Editing a minibinder against a Flaviflexus lipoprotein

The starting design is a 73-residue minibinder that lays its second and third helices across a mostly helical face of the target, a lipoprotein from Flaviflexus. All structures and binding effects here are computed, not measured.

Target sequence: MKRLIWLLAVGSLAACSSSETGGDAEACAQADEVVSQVREYRGIGMLTDEQANTATQWEFTLAEASVLATDHDLATTIRDLADASGNVAQHFDNEAAYATFEEIAGTLDSQCD

Starting design: NLLDDLEELLEELREAAKKNGEEDLYEYVKKRYRKFLKKRKKADDDEASKRIAKQMYKFLKKILKRLKERQNQ

Residues belong to the binder unless marked as the target's. On helix 2, Asp24 hydrogen-bonds to target His72, and Leu25 rests against target Val67 and Arg79. Tyr28 lies over target Ala63 and Arg79 and hydrogen-bonds to target Asp83. Lys31 and Arg32 form salt bridges to that aspartate, and Arg32 also pairs with target Glu59.

On helix 3, Gln55 meets target Gln57 and Phe60, while Phe59 covers target Phe60, Ala63 and Glu64. Lys62, Ile63 and Arg66 follow the target helix from Glu64 to Leu68, and Arg70 reaches target Thr70 in the loop beyond. This design is the first incumbent, the best so far, on which edits are made.

After glycine goes in place of Leu25 and glutamate in place of Arg70, predicted affinity is much lower. Glycine has no side chain to cover target Val67, Glu70 finds no lasting partner, and the binder shifts. Lost hydrophobic packing and an extra negative charge near an acidic target are both plausible causes.

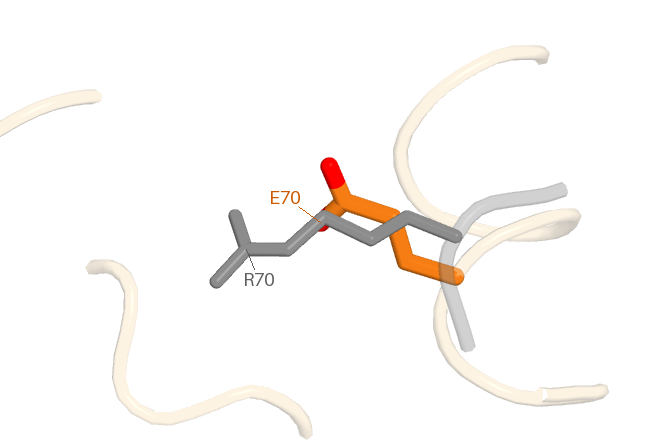
Glutamate (orange) in place of Arg70 (gray), with the old binder laid onto the new pose; target residues, blue elsewhere, are too distant to be drawn. These views use one predicted model apiece and draw its polar contacts as dashes; the discussion ignores those that don't recur across predictions.

Relative to the incumbent, serine in place of Arg32 with glutamate in place of Arg70 is predicted to strongly disfavor complex formation. The binder cannot be placed reliably, so its new contacts are unknown. Serine cannot replace the salt bridges to target Glu59 and Asp83, but either edit could be responsible.

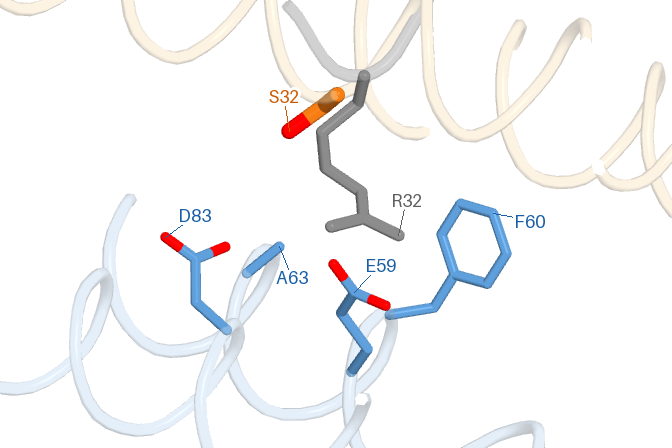
Serine in place of Arg32, with target Glu59, Phe60, Ala63 and Asp83.

Versus the incumbent, a design with tryptophan in place of Gln55 and tyrosine in place of Arg66 is expected to bind far worse. Trp55 lies against target Gln57 and Phe60 without glutamine's hydrogen bond. Arg66 had hydrogen-bonded to target Gln30 and the backbone of target Glu64, whereas tyrosine touches only target Val67 in a shifted pose. The rings seem poor substitutes for those polar links.

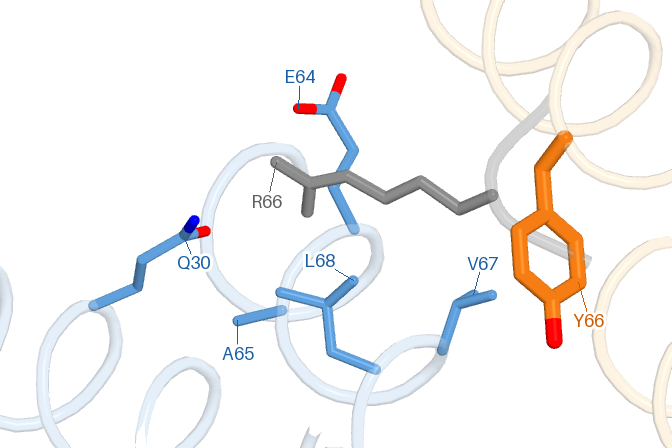
Tyrosine in place of Arg66, with target Gln30, Glu64, Val67 and Leu68.

The thing to know about isoleucine in place of Tyr28 with tyrosine in place of Arg70 is that the pair greatly weakens the modelled interaction. Ile28 still meets target Arg79, but loses target Ala63 and has no group to hydrogen-bond with target Asp83. Tyr70 makes no stable contact and the binder moves, so both ends of the interface may suffer.

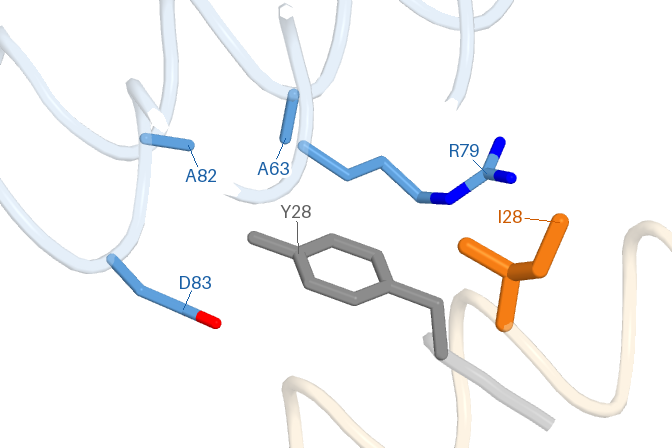
Isoleucine in place of Tyr28, with target Ala63, Arg79 and Asp83.

Carrying methionine in place of Leu25, the binder is predicted to bind worse than the incumbent. Methionine keeps target Val67 but lets go of target Arg79, and hydrogen bonds to target Gln57 and Gln30 disappear elsewhere. Both side chains are hydrophobic, which suggests that leucine's branched shape matters too.

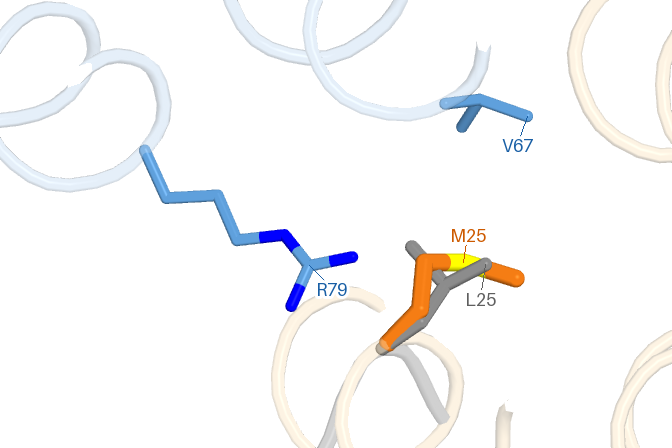
Methionine in place of Leu25, with target Val67 and Arg79.

As a result of serine in place of Leu25 and phenylalanine in place of Lys62, predicted affinity drops. Phe62 keeps lysine's contact with target Glu64 and adds target Leu68, while the small, polar Ser25 only grazes target Val67 and Arg79. The extra packing on helix 3 apparently does not cover the losses.

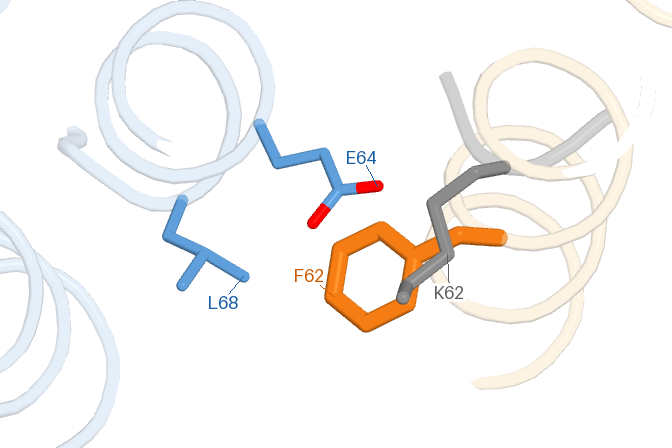
Phenylalanine in place of Lys62, with target Glu64 and Leu68.

After isoleucine goes in place of Lys31 and leucine in place of Phe59, computed affinity is far lower. Ile31 gives up the salt bridge to target Asp83 and gains nothing in return. Leu59 still touches target Phe60, Ala63 and Glu64, though with a smaller side chain. The cost could lie in the missing charge, the missing ring or both.

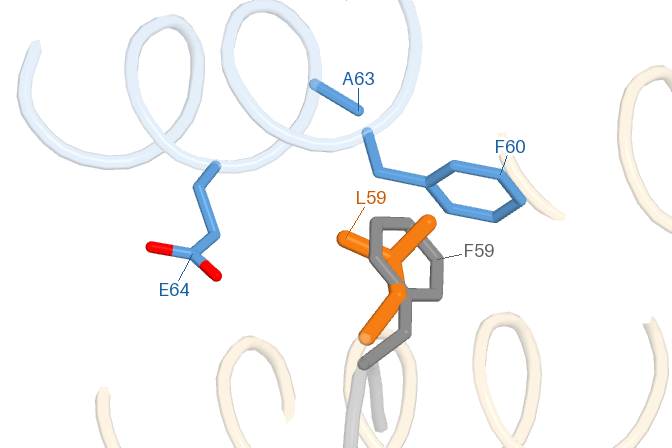
Leucine in place of Phe59, with target Phe60, Ala63 and Glu64.

Relative to the incumbent, methionine in place of Arg32 is predicted to favor complex formation. Arginine's salt bridges to target Glu59 and Asp83 go, but methionine stays against target Glu59 and reaches target Phe60, while Lys35 takes over the bridge to the glutamate. A flexible nonpolar chain probably suits this spot beside an aromatic ring, with a neighbor supplying the charge. This design becomes the incumbent.

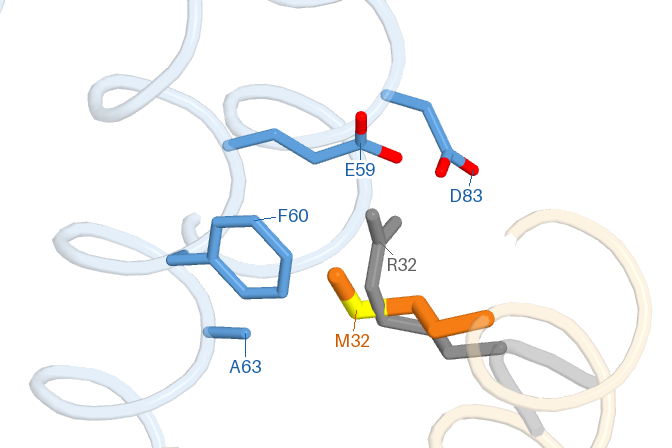
Methionine in place of Arg32, with target Glu59, Phe60, Ala63 and Asp83.

Versus the new incumbent, the design with serine in place of Arg66 is expected to bind much worse. Arginine stretches along target Glu64, Val67 and Leu68 and hydrogen-bonds to the target backbone, while serine only brushes the valine. The position appears to need length as well as a hydrogen-bond donor.

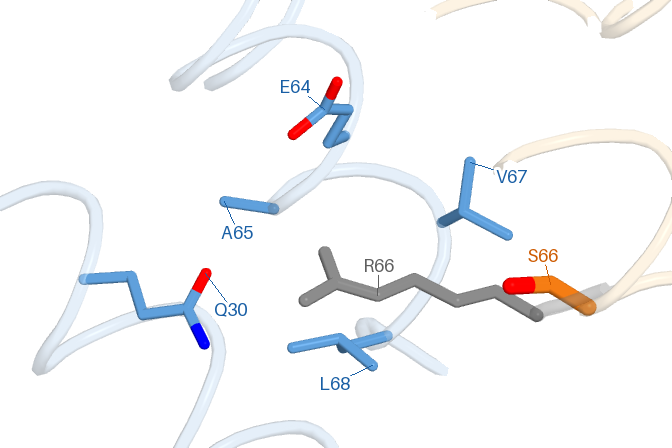
Serine in place of Arg66, with target Glu64, Val67 and Leu68.

The thing to know about aspartate in place of Leu25 is that it sharply weakens the predicted interaction. Aspartate forms a salt bridge with target Arg79 but abandons target Val67, and the hydrogen bonds from Asp24 and Tyr28 break. A new charge pair seems to be worth less here than leucine's nonpolar fit.

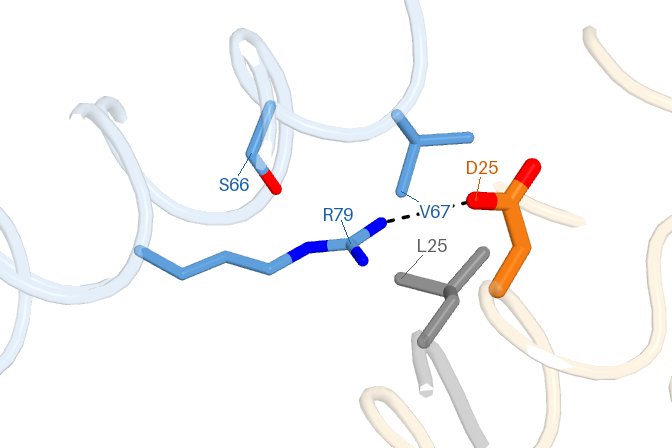
Aspartate in place of Leu25, with target Ser66, Val67 and Arg79.

Carrying tryptophan in place of Tyr28 and glutamate in place of Lys31, the binder is predicted to bind far worse than the incumbent. Trp28 retains tyrosine's contacts and adds target Ala63 and Ala82. Glu31 loses the salt bridge to target Asp83 and may repel that residue. The charge reversal is a likely cause, although the larger ring is not tested alone.

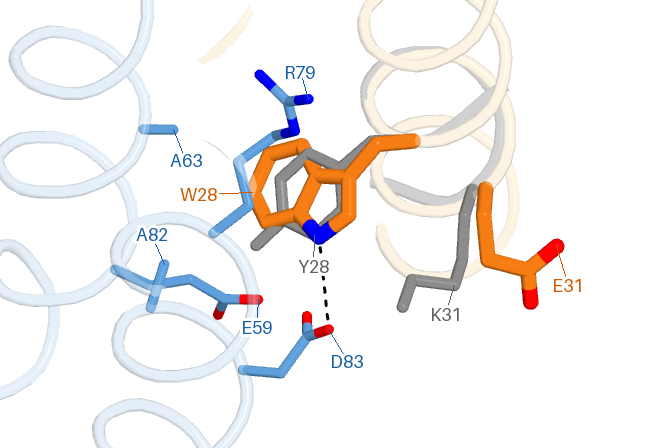
Tryptophan in place of Tyr28 and glutamate in place of Lys31, with target Ala63, Arg79, Ala82 and Asp83.

As a result of phenylalanine in place of Leu25 and tryptophan in place of Phe59, much predicted affinity is lost. Both keep their old partners, and Trp59 adds a hydrogen bond to the backbone of target Phe60. However, Asp24 parts from target His72 and Tyr28 from target Asp83, suggesting that the added bulk unsettles helix 2.

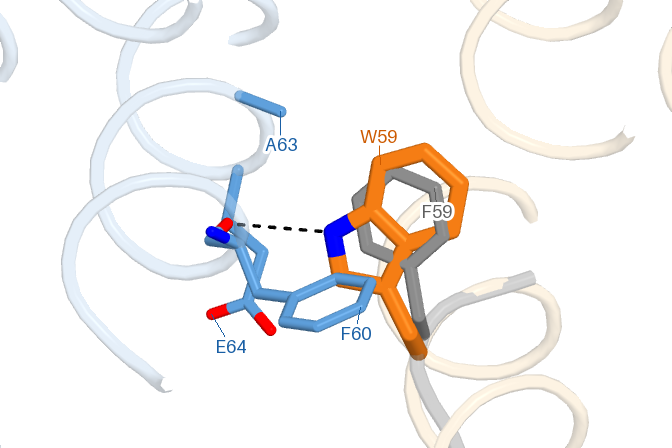
Tryptophan in place of Phe59, with target Phe60, Ala63 and Glu64.

After isoleucine goes in place of Met32, modelled affinity is lower. Isoleucine holds target Phe60 but not target Glu59, and Asp24 and Tyr28 again lose their hydrogen bonds. Shorter and branched close to the backbone, it probably cannot span the site as methionine does.

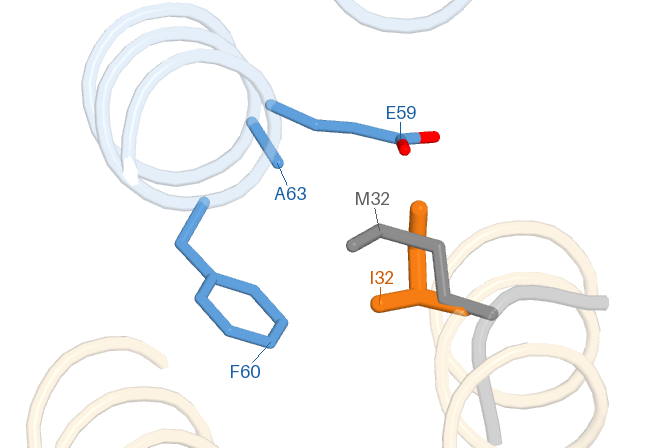
Isoleucine in place of Met32, with target Glu59, Phe60 and Ala63.

Relative to the incumbent, phenylalanine in place of Arg66 with tyrosine in place of Arg70 is computed to disfavor complex formation. In the incumbent, these arginines hydrogen-bond to the target backbone at Glu64 and Val67 respectively. Phe66 keeps only a contact with target Val67, Tyr70 has no regular partner, and the pose changes. Losing the backbone bonds may loosen this end of helix 3.

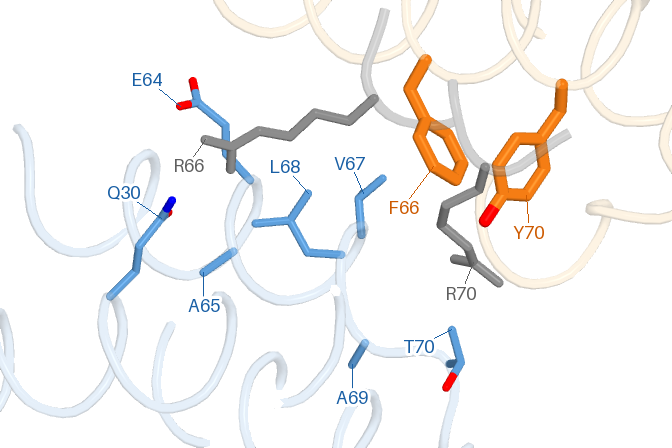
Phenylalanine in place of Arg66 and tyrosine in place of Arg70, with target Glu64, Val67, Leu68 and Thr70.

Versus the incumbent, the design with methionine in place of Arg70 is predicted to bind far worse. Methionine scarcely reaches target Val67, and its side chain cannot donate a hydrogen bond to the backbone there. Arg66 loses its own backbone bond as well. Arginine's polar, charged tip therefore seems to matter along with its length.

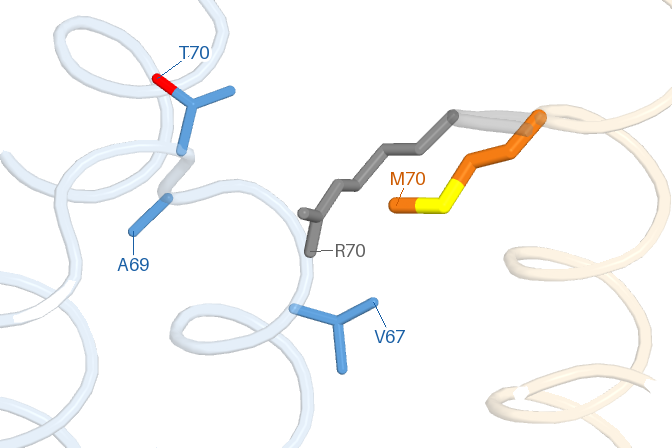
Methionine in place of Arg70, with target Val67, Ala69 and Thr70.

The thing to know about phenylalanine in place of Leu25, now on its own, is that it weakens the computed interaction. The ring meets target Val67 and Arg79 as leucine does, but Asp24 and Tyr28 lose their hydrogen bonds, perhaps through crowding. The loss is smaller than when Trp59 accompanies it, implying that the tryptophan adds a cost in that pair.

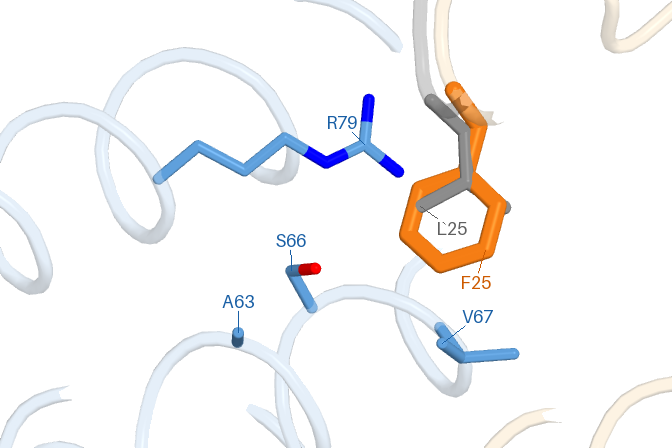
Phenylalanine in place of Leu25, with target Ala63, Ser66, Val67 and Arg79.

Carrying glutamate in place of Asp24 and asparagine in place of Ile52, the binder is expected to bind better than the incumbent. Glu24 keeps the hydrogen bond to target His72, and position 52 has no persistent target contact before or after. The contacts do not explain the gain or assign it to either edit. Both are carried forward in the new incumbent.

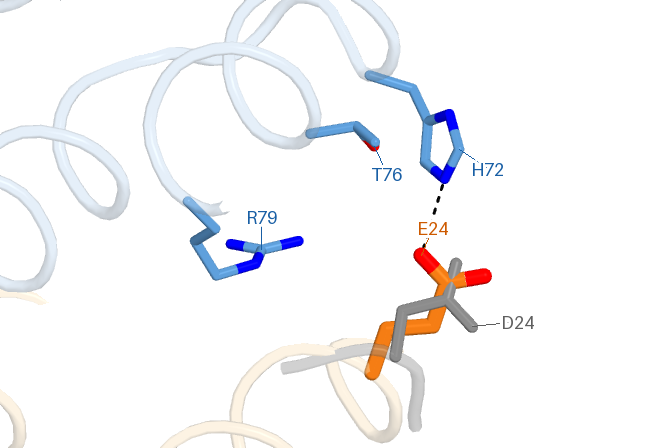
Glutamate in place of Asp24, with target His72, Thr76 and Arg79.

As a result of histidine in place of Tyr28 and histidine in place of Leu67, predicted affinity rises. Both positions touch less of the target: His28 keeps target Arg79 but releases target Ala63 and Asp83, and His67 only skims target Val67, where leucine had packed. Around them, Glu24 gains a salt bridge to target Arg79, Lys35 gains one to target Asp83, and Met32 reaches target Ala63. The benefit may come from these neighbors settling in, though neither edit is isolated. This design becomes the incumbent.

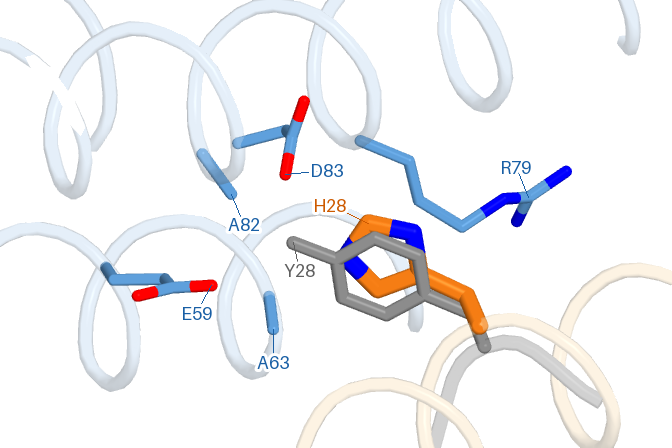
Histidine in place of Tyr28, with target Ala63, Arg79 and Asp83.

After glutamine goes in place of Glu24 and aspartate in place of Lys35, expected affinity is lower. Gln24 loses target His72 and trades the salt bridge with target Arg79 for a hydrogen bond. Asp35 forfeits lysine's bridges to target Glu59 and Asp83. Both edits remove complementary charges, which probably accounts for the decline.

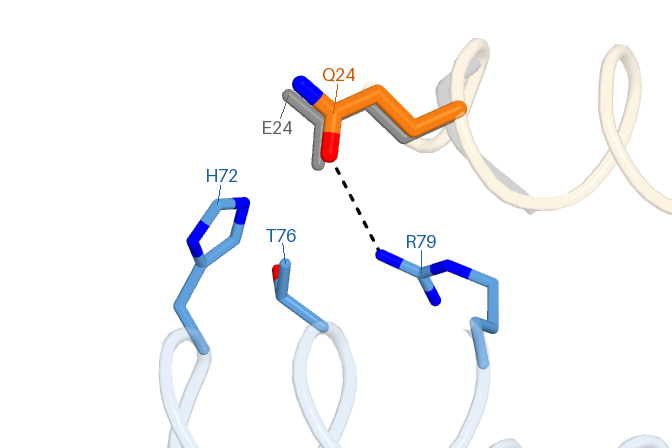
Glutamine in place of Glu24, with target His72, Thr76 and Arg79.

The best design overall carries glutamate in place of Asp24, histidine in place of Tyr28, methionine in place of Arg32, asparagine in place of Ile52 and histidine in place of Leu67. It is predicted to bind far better than the starting design, and its interface is modelled with confidence.

Final design: NLLDDLEELLEELREAAKKNGEEELYEHVKKMYRKFLKKRKKADDDEASKRNAKQMYKFLKKILKRHKERQNQ

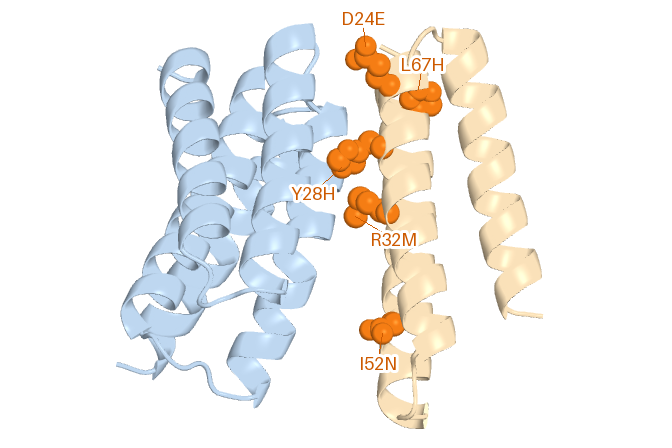
The final complex, with the target pale blue, the binder pale orange and side chains that differ from the start as orange spheres.

Against this target, the predictions favor a closely fitted nonpolar center over target Phe60, Ala63 and Val67, supplied by Leu25, Met32, Phe59 and Ile63, with Met56 alongside. Position 25 prefers leucine to every replacement tried, and position 32 prefers flexible methionine to arginine or isoleucine. Phenylalanine at 59 and histidine at 28 belong in the favored combination, though the evidence for both comes from paired edits.

Around that center, the predictions favor complementary charges: glutamate at 24 for target His72 and Arg79, and lysines at 31 and 35 for the acidic patch of target Glu59 and Asp83, again judged from paired edits. Single edits support arginines at 66 and 70, whose long chains carry hydrogen-bond donors to the target backbone. The predictions argue against replacing those arginines, placing acids opposite the acidic patch, or adding bulk at 25 and 59, where keeping or gaining a contact can come at the expense of hydrogen bonds elsewhere.